# Nanobody substitutions against a DUF488 domain protein

The target was a DUF488 domain-containing protein from Thermodesulfobacteriota.

Target sequence: MSIENSFFSSKAPKERKVCIAKWHRNWSGPRAERFAPSDPNAVDWKAAYRKELESRFPTPSSLRLYLQEIEKRTPDPILCCFELNPEECHRRVLAAFIKENINLDVPEWNGRRHDGQFSLLP

Starting nanobody, numbered sequentially along the chain: QVQLQESGGGLVQAGGSLRLSCAVSGIAASSAIMYWYRQAPGKQRELVAIIAENGDTEYADSAKGRFTISRDNTKNTVYLQMDNLKPEDTAVYYCNAFIDDKDYWGQGTQVTVSS

Predicted complex (target, then binder):
């Protein structure tokens, strides 16, 4: 299972993008709604989101099963939110949660497209 | 054929401003995700700003609060307004269009910020 993070306007393959944002109303692709924060504008949003994930996924098995459901619909999914900087986005909190609970790395997408041919440099 | 042509670069003193233009032909600029990148000598090309098809914008940390990307659909042109320029902003700036999983690049425009 390969899972990565990015943002909606990245050059990551569109067919691999899975929305984890609550308010992307124009998104027509797959959504991982259980990873979307309930209130992304909360004052202490990182801690609130972390507690929300713990409540939704109380065991490593519950998290692993949900990731398997996502993978079935979207092989090698790239979990996307809006912010370019991952430190400003829920996706970094989610990546840490996944790593801590099931020891799975969820790195930022590295610029390699599905066909293996993409560089940020010409 | 999709073509991108940057203009508006030049020499400016630190604290100054420049506006770059990217004239787009062959497609509507609003049909692509439009990016500004920059590359300083000896460095990798880095992302500066994004304007999505729907007009949503994002900025690299180095650009936030100083640079503004915009699009004029009637002129089919994307702009990068650069304010409070610093010597570390010196680079060749590239316009890039991403549509249908293909990249289109301009030739670049040089920006030089003197101290």
């Amino acid at each position: 299972m390969s899972i990565e993070n990015s943002f909606f306007s990245s050059k990551a393959p569109k067919e691999r993008k899975v929305c984890i944002a609550k308010w992307h109303r124009n998104w027509s692709g797959p959504r991982a709604e259980r990873f979307a924060p309930s209130d992304p504008n909360a004052v202490d949003w990182k801690a609130a989101y972390r507690k929300e994930l713990e409540s939704r996924f109380p065991t490593p098995s519950s998290l692993r099963l949900y990731l398997q459901e996502i993978e079935k619909r979207t092989p090698d999914p790239i979990l996307c939110c809006f912010e370019l900087n991952p430190e400003e986005c829920h996706r970094r909190v989610l990546a840490a949660f996944i790593k801590e609970n099931i020891n799975l790395d969820v790195p930022e997408w590295n610029g390699r497209r599905h066909d293996g041919q993409f560089s940020l440099l010409p | 054929q999709v073509q991108l042509q940057e203009s508006g670069g030049g020499l400016v003193q630190a604290g100054g401003s420049l506006r770059l233009s990217c004239a787009v032909s062959g497609i509507a600029a609003s049909s692509a995700i439009m990016y500004w990148y920059r590359q300083a000598p000896g460095k990798q090309r880095e992302l500066v700003a994004i304007i999505a098809e729907n007009g949503d914008t994002e900025y690299a940390d180095s650009a936030k609060g100083r640079f503004t990307i915009s699009r004029d659909n009637t002129k089919n042109t994307v702009y990068l307004q650069m304010d409070n320029l610093k010597p570390e902003d010196t680079a060749v700036y590239y316009c890039n269009a991403f549509i249908d999983d293909k990249d289109y690049w301009g030739q670049g425009t040089q920006v030089t910020v003197s101290s």

All structures and effects on binding described here are a model's predictions, presumably reasonable ones, and none was measured.

## Ile33Val, Tyr35Met and Tyr59Phe

Together, Ile33Val and Tyr35Met in CDR1 and Tyr59Phe in CDR2 were predicted to be severely damaging. In the starting nanobody, Ile33 packed against target Ser9, while Tyr35 hydrogen-bonded to the Ser9 backbone and lay against target Lys11. Tyr59 only grazed target Leu84. The mutant could not be placed reliably on the target. Methionine lacks tyrosine's hydroxyl and ring, so position 35 was a plausible cause, although it was not changed alone.

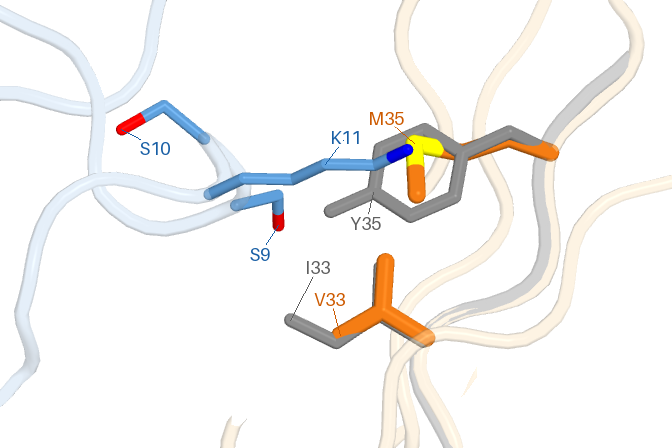
Tyr35Met and Ile33Val overlaid on the earlier pose, with old side chains in gray, new ones in orange and target Ser9, Ser10 and Lys11 in blue. Each close-up shows one of several predicted models, with close polar atoms joined by dashes; the description keeps to bonds found in a majority of the models.

## Ile33His and Phe98Leu

The mutant carrying Ile33His and the CDR3 substitution Phe98Leu came out behind the starting design in the prediction. Phe98 had rested against target Lys11 and Arg113, whose long side chains suit an aromatic neighbor. Leucine offered a smaller surface there, and histidine brought a polar ring to the contact with target Ser9. Either might have contributed, but the mutant's pose was too uncertain to tell.

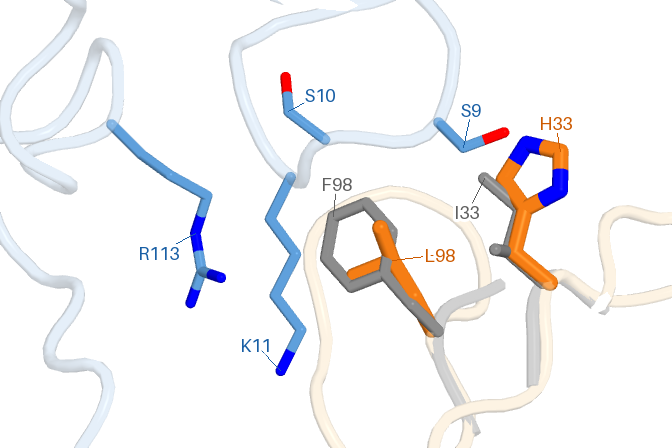
Phe98Leu and Ile33His overlaid on the earlier pose near target Ser9, Lys11 and Arg113.

## Tyr35Glu, Asn96Lys and Phe98Tyr

Combining Tyr35Glu, Asn96Lys and Phe98Tyr was predicted to be highly damaging. All three original residues touched target Lys11, with Asn96 in CDR3 forming a hydrogen bond to it. No dependable pose emerged. A lysine at position 96 cannot accept that bond and would put one positive charge beside another, while glutamate at 35 removed an aromatic contact.

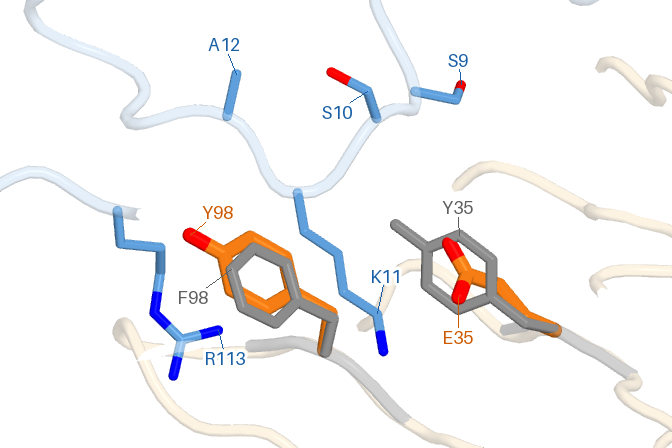
Phe98Tyr and Tyr35Glu overlaid on the earlier pose beside target Ser9, Lys11 and Arg113.

## Ile33Leu and Asn96Gln

With Ile33Leu and Asn96Gln, the nanobody fell far behind in the prediction. Both substitutions conserved chemistry but altered shape, moving a branch point beside target Ser9 and lengthening the amide that had bonded to target Lys11. The model found no convincing arrangement, which suggested that at least one of these contacts depended on a close geometric fit.

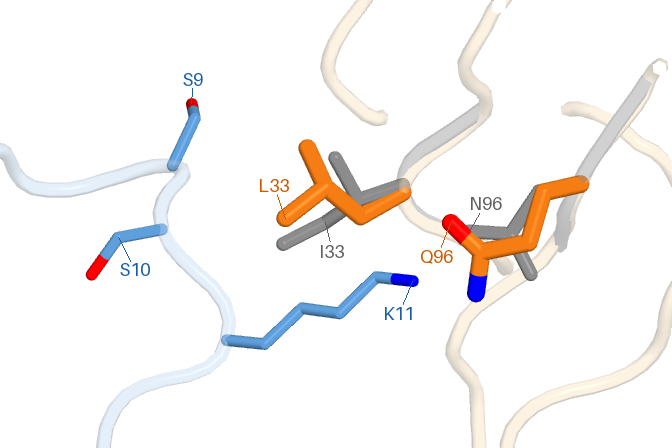
Ile33Leu and Asn96Gln overlaid on the earlier pose next to target Ser9, Ser10 and Lys11.

## Tyr59Leu, Asn96Trp and Phe98Glu

Tyr59Leu, Asn96Trp and Phe98Glu were jointly predicted to be very damaging, so the starting design remained the current lead. The mutant's placement was unresolved. Tryptophan probably crowded the space where Asn96 had bonded to target Lys11. Glutamate at 98 could in principle pair with target Lys11 or Arg113, but any such benefit did not rescue the combination.

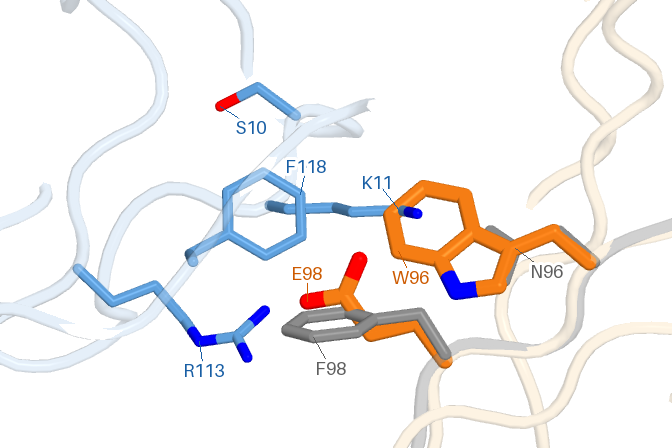
Phe98Glu and Asn96Trp overlaid on the earlier pose near target Lys11, Arg113 and Phe118.

## Asn54Asp and Lys102Val

The pair Asn54Asp in CDR2 and Lys102Val in CDR3 was predicted to be advantageous, and this mutant became the current lead. Neither original residue had a stable contact with the target. Asp54 gained a hydrogen bond to target Asn26, whereas Val102 still made no consistent contact, and framework Arg45 lost its packing against target Leu121. The new bond may have helped, as may removing a positive charge from a loop that faced basic target residues.

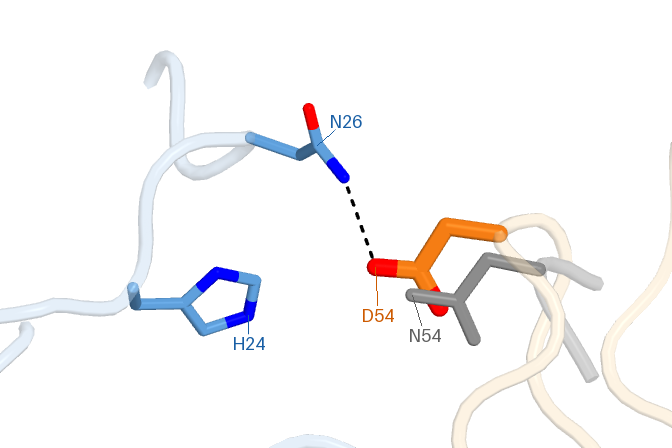
Asn54Asp with target His24 and Asn26.

## Phe98Asn and Asp103Glu

Adding Phe98Asn and Asp103Glu put the mutant far behind the current lead in the prediction. Phe98 had packed against target Lys11 and Arg113, and Asp103 in CDR3 had formed salt bridges with both. The substitutions removed the ring and lengthened the acid at the same basic patch. With no trustworthy pose, the reason for the decline remained unclear.

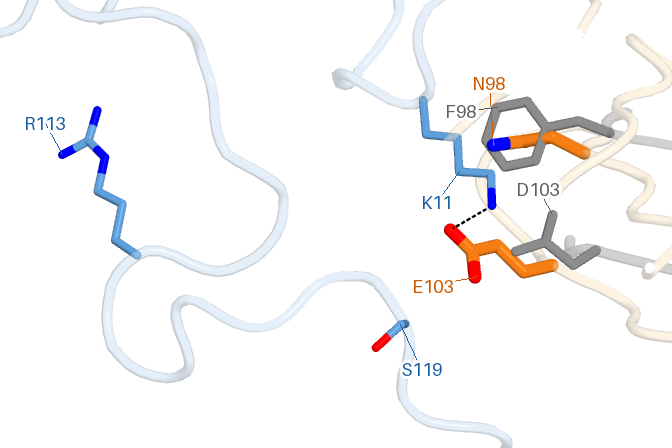
Asp103Glu and Phe98Asn with target Lys11, Arg113 and Ser119.

## Glu58Gln and Asp101Thr

Glu58Gln with Asp101Thr was predicted to be strongly damaging. In the current lead, Glu58 in CDR2 lay against target Glu83 and hydrogen-bonded to the backbone of target Leu84. Asp101 in CDR3 bonded through its own backbone to target Arg113 and sat near the like-charged target Glu15. Neutralizing both acids might have been expected to ease repulsion, yet the mutant had no well-defined pose, and the earlier contacts did not explain why.

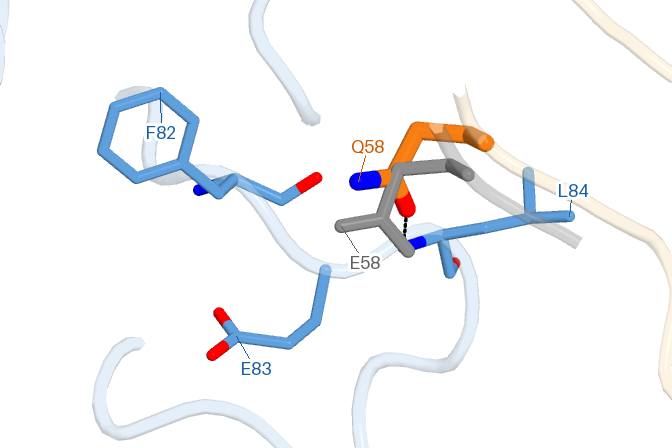
Glu58Gln with target Phe82, Glu83 and Leu84.

## Asp56Ala and Asp101Asn

In the prediction, Asp56Ala and Asp101Asn together came out behind the current lead. Alanine gave up the faint contact that Asp56 in CDR2 had with target Phe82. Asn101 hydrogen-bonded to target Glu15 and the backbone of target Lys14, and packed against target His114. However, target Arg113 lost both its bond to the position 101 backbone and its packing with nanobody Phe98. These losses may have outweighed the relief of charge repulsion.

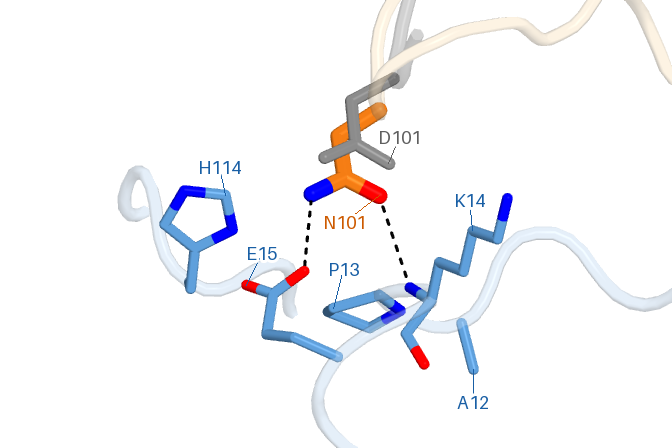
Asp101Asn with target Lys14, Glu15 and His114.

## Asp56Asn and Glu58Asn

The CDR2 substitutions Asp56Asn and Glu58Asn came out ahead in the prediction and were carried forward into the current lead. Asn56 brushed target Phe82 much as aspartate had. Asn58 traded the glutamate's contacts for packing against target Phe7 and Leu84 and a hydrogen bond to the Phe82 backbone. A short, neutral amide plausibly suited this partly hydrophobic patch beside target Glu83, although neither substitution was isolated. The gain came despite nanobody Tyr37 losing its hydrogen bond to target Lys11 and Phe98 losing contact with target Arg113.

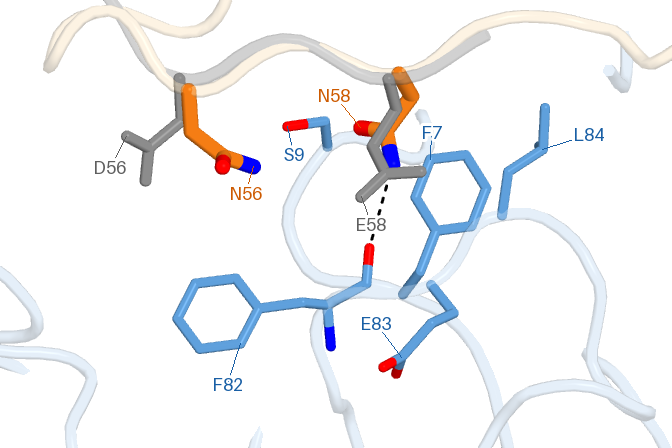
Glu58Asn and Asp56Asn with target Phe7, Phe82, Glu83 and Leu84.

## Ala28Ile, Phe98Asn and Asp103Glu

A large setback was predicted when Ala28Ile accompanied Phe98Asn and Asp103Glu. Ala28 in CDR1 had no persistent target contact. Phe98 and Asp103 both lay against target Lys11 in the current lead, with Asp103 also forming a salt bridge. As before with this CDR3 pair, the pose was uncertain, leaving the role of Ile28 unknown.

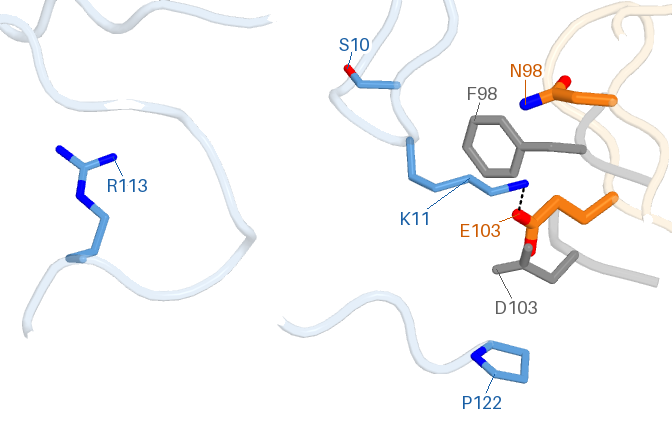
Asp103Glu and Phe98Asn with target Lys11, Arg113 and Pro122.

## Ser31Thr and Phe98Asn

Ser31Thr and Phe98Asn were predicted to be tolerated, finishing about level with the current lead, which was retained. Position 31 in CDR1 made no regular contact with either side chain. Asn98 still packed against target Lys11, so a ring appeared dispensable there. Nanobody Asp100 gained a salt bridge with target Lys14, and Asp101 gained contacts with target Pro13 and the Lys14 backbone. Perhaps offsetting this, framework Tyr37 and Arg45 lost their packing against target Leu120, as did Leu47 against target Pro122.

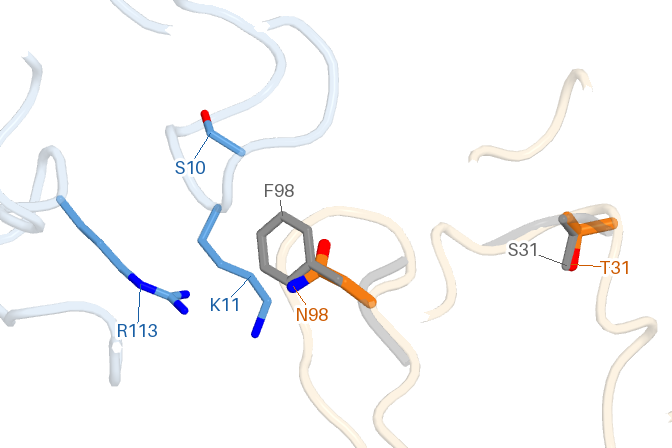
Phe98Asn and Ser31Thr with target Ser10, Lys11 and Arg113.

## Ile33Val and Ile50Asn

The combination of Ile33Val and Ile50Asn was predicted to be heavily damaging. The shorter Val33 only skimmed target Ser9. In CDR2, Ile50 had packed against target Phe7 and Ser9, whereas Asn50 hydrogen-bonded to the Ser9 side chain and backbone. Nanobody Asn58 also bonded to Ser9, Tyr37 regained its bond to target Lys11, and Phe98 again met target Arg113. These additions apparently could not replace the nonpolar packing of the isoleucines.

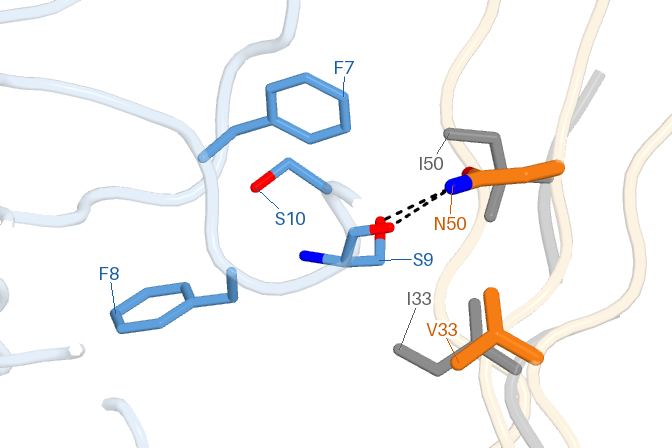
Ile50Asn and Ile33Val with target Phe7, Phe8 and Ser9.

## Ala29Phe, Phe98Asn and Asp103Glu

Ala29Phe, Phe98Asn and Asp103Glu were together predicted to be advantageous, and all three entered the current lead. Asn98 kept the packing against target Lys11. Glu103 retained the aspartate's packing and salt bridge with Lys11 and, presumably through its longer reach, added a salt bridge with target Arg113 and a hydrogen bond to target Ser119. Nanobody Tyr37 bonded to Lys11 again, Asp100 paired with target Lys14, and Asp101 packed against target Pro13.

Neither alanine nor phenylalanine at CDR1 position 29 touched the target consistently. Because the same CDR3 pair had fared badly twice in other backgrounds, Phe29 may have acted indirectly on loop conformation, but the contacts did not account for the difference.

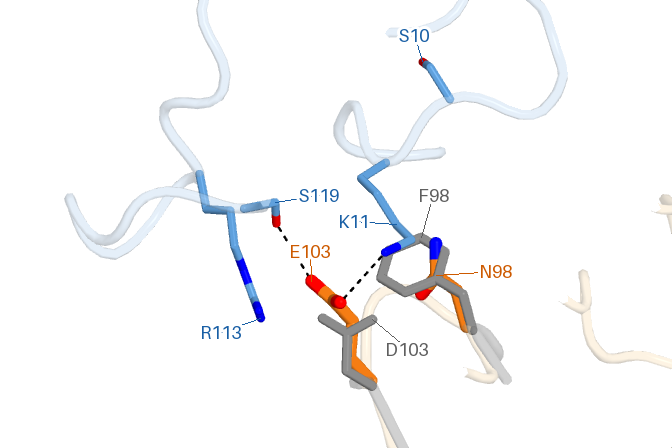
Asp103Glu and Phe98Asn with target Lys11, Arg113 and Ser119.

## Asp54Gly and Asn58Ile

Asp54Gly and Asn58Ile left the mutant far behind in the prediction, without a credible pose. Asp54 by then only grazed target His24 and Asn26, while Asn58 packed against target Phe7 and Leu84 and bonded to the target Phe82 backbone. An isoleucine side chain cannot make that hydrogen bond, and glycine may also have loosened CDR2.

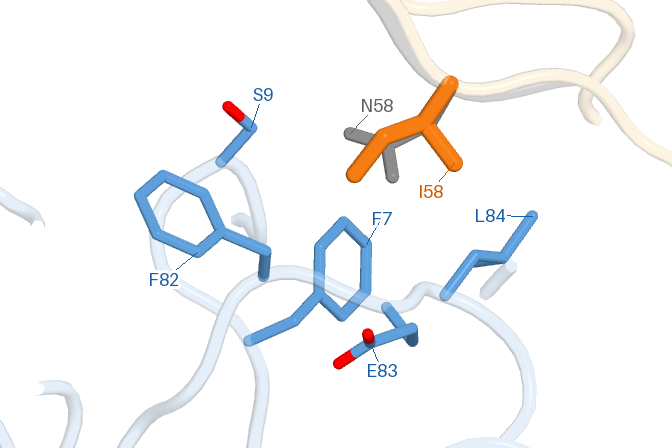
Asn58Ile overlaid on the earlier pose with target Phe7, Phe82 and Leu84.

## Ile50Asp and Asp101Lys

Introducing Ile50Asp and Asp101Lys was predicted to be severely damaging, and the current lead stood. Ile50 had packed against target Phe7, and Asp101 had contacted target Pro13, Lys14 and Arg113 while lying near target Glu15. The mutant could not be positioned with confidence. Aspartate probably suited the Phe7 ring poorly, and lysine, though complementary to Glu15, may have been repelled by Lys14 and Arg113.

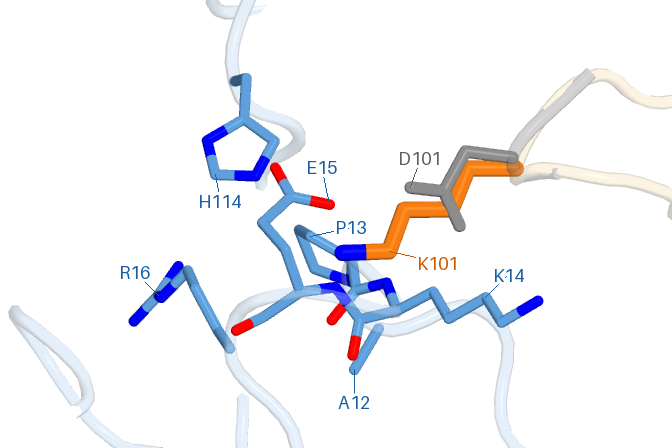
Asp101Lys overlaid on the earlier pose with target Pro13, Lys14, Glu15 and Arg16.

## Final design

The best design carried Ala29Phe, Asn54Asp, Asp56Asn, Glu58Asn, Phe98Asn, Lys102Val and Asp103Glu. It came out far ahead of the starting nanobody in the prediction, with a confidently modelled interface.

Final sequence: QVQLQESGGGLVQAGGSLRLSCAVSGIAFSSAIMYWYRQAPGKQRELVAIIAEDGNTNYADSAKGRFTISRDNTKNTVYLQMDNLKPEDTAVYYCNANIDDVEYWGQGTQVTVSS

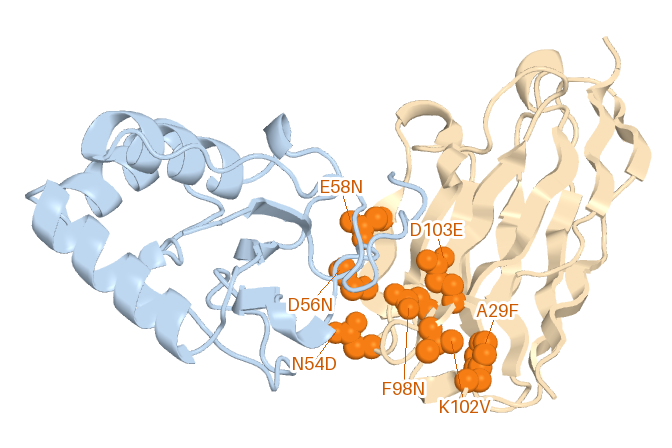
The whole final complex, with the target in pale blue, the nanobody in pale orange and side chains that differ from the start as orange spheres.

## What the predictions favored

The modelled interface centered on target Ser9 and Lys11. The predictions favored keeping nanobody Ile33 and Tyr35 against Ser9, and surrounding Lys11 with Tyr35, hydrogen-bonding Tyr37 and Asn96, and an acid at 103. Position 98 accepted phenylalanine or asparagine, but asparagine together with Glu103 was favorable only in the mutant containing Phe29.

Target Phe7, Phe82 and Leu84 were best served by nonpolar Ile50 and neutral amides at 56 and 58. The framework also contributed, with Tyr37, Arg45 and Trp105 against target Leu120, Leu47 against target Leu84 and Pro122, and Lys64 paired with target Glu88. An acidic CDR3, with Asp100, Asp101 and Glu103, complemented target Lys14 and Arg113.

The predictions argued against polar residues at 50, replacing Ile33, Tyr35 or Asn96, and removing Asp101 merely to relieve its repulsion with target Glu15. Because substitutions were always made in groups, these preferences remained inferences about individual positions.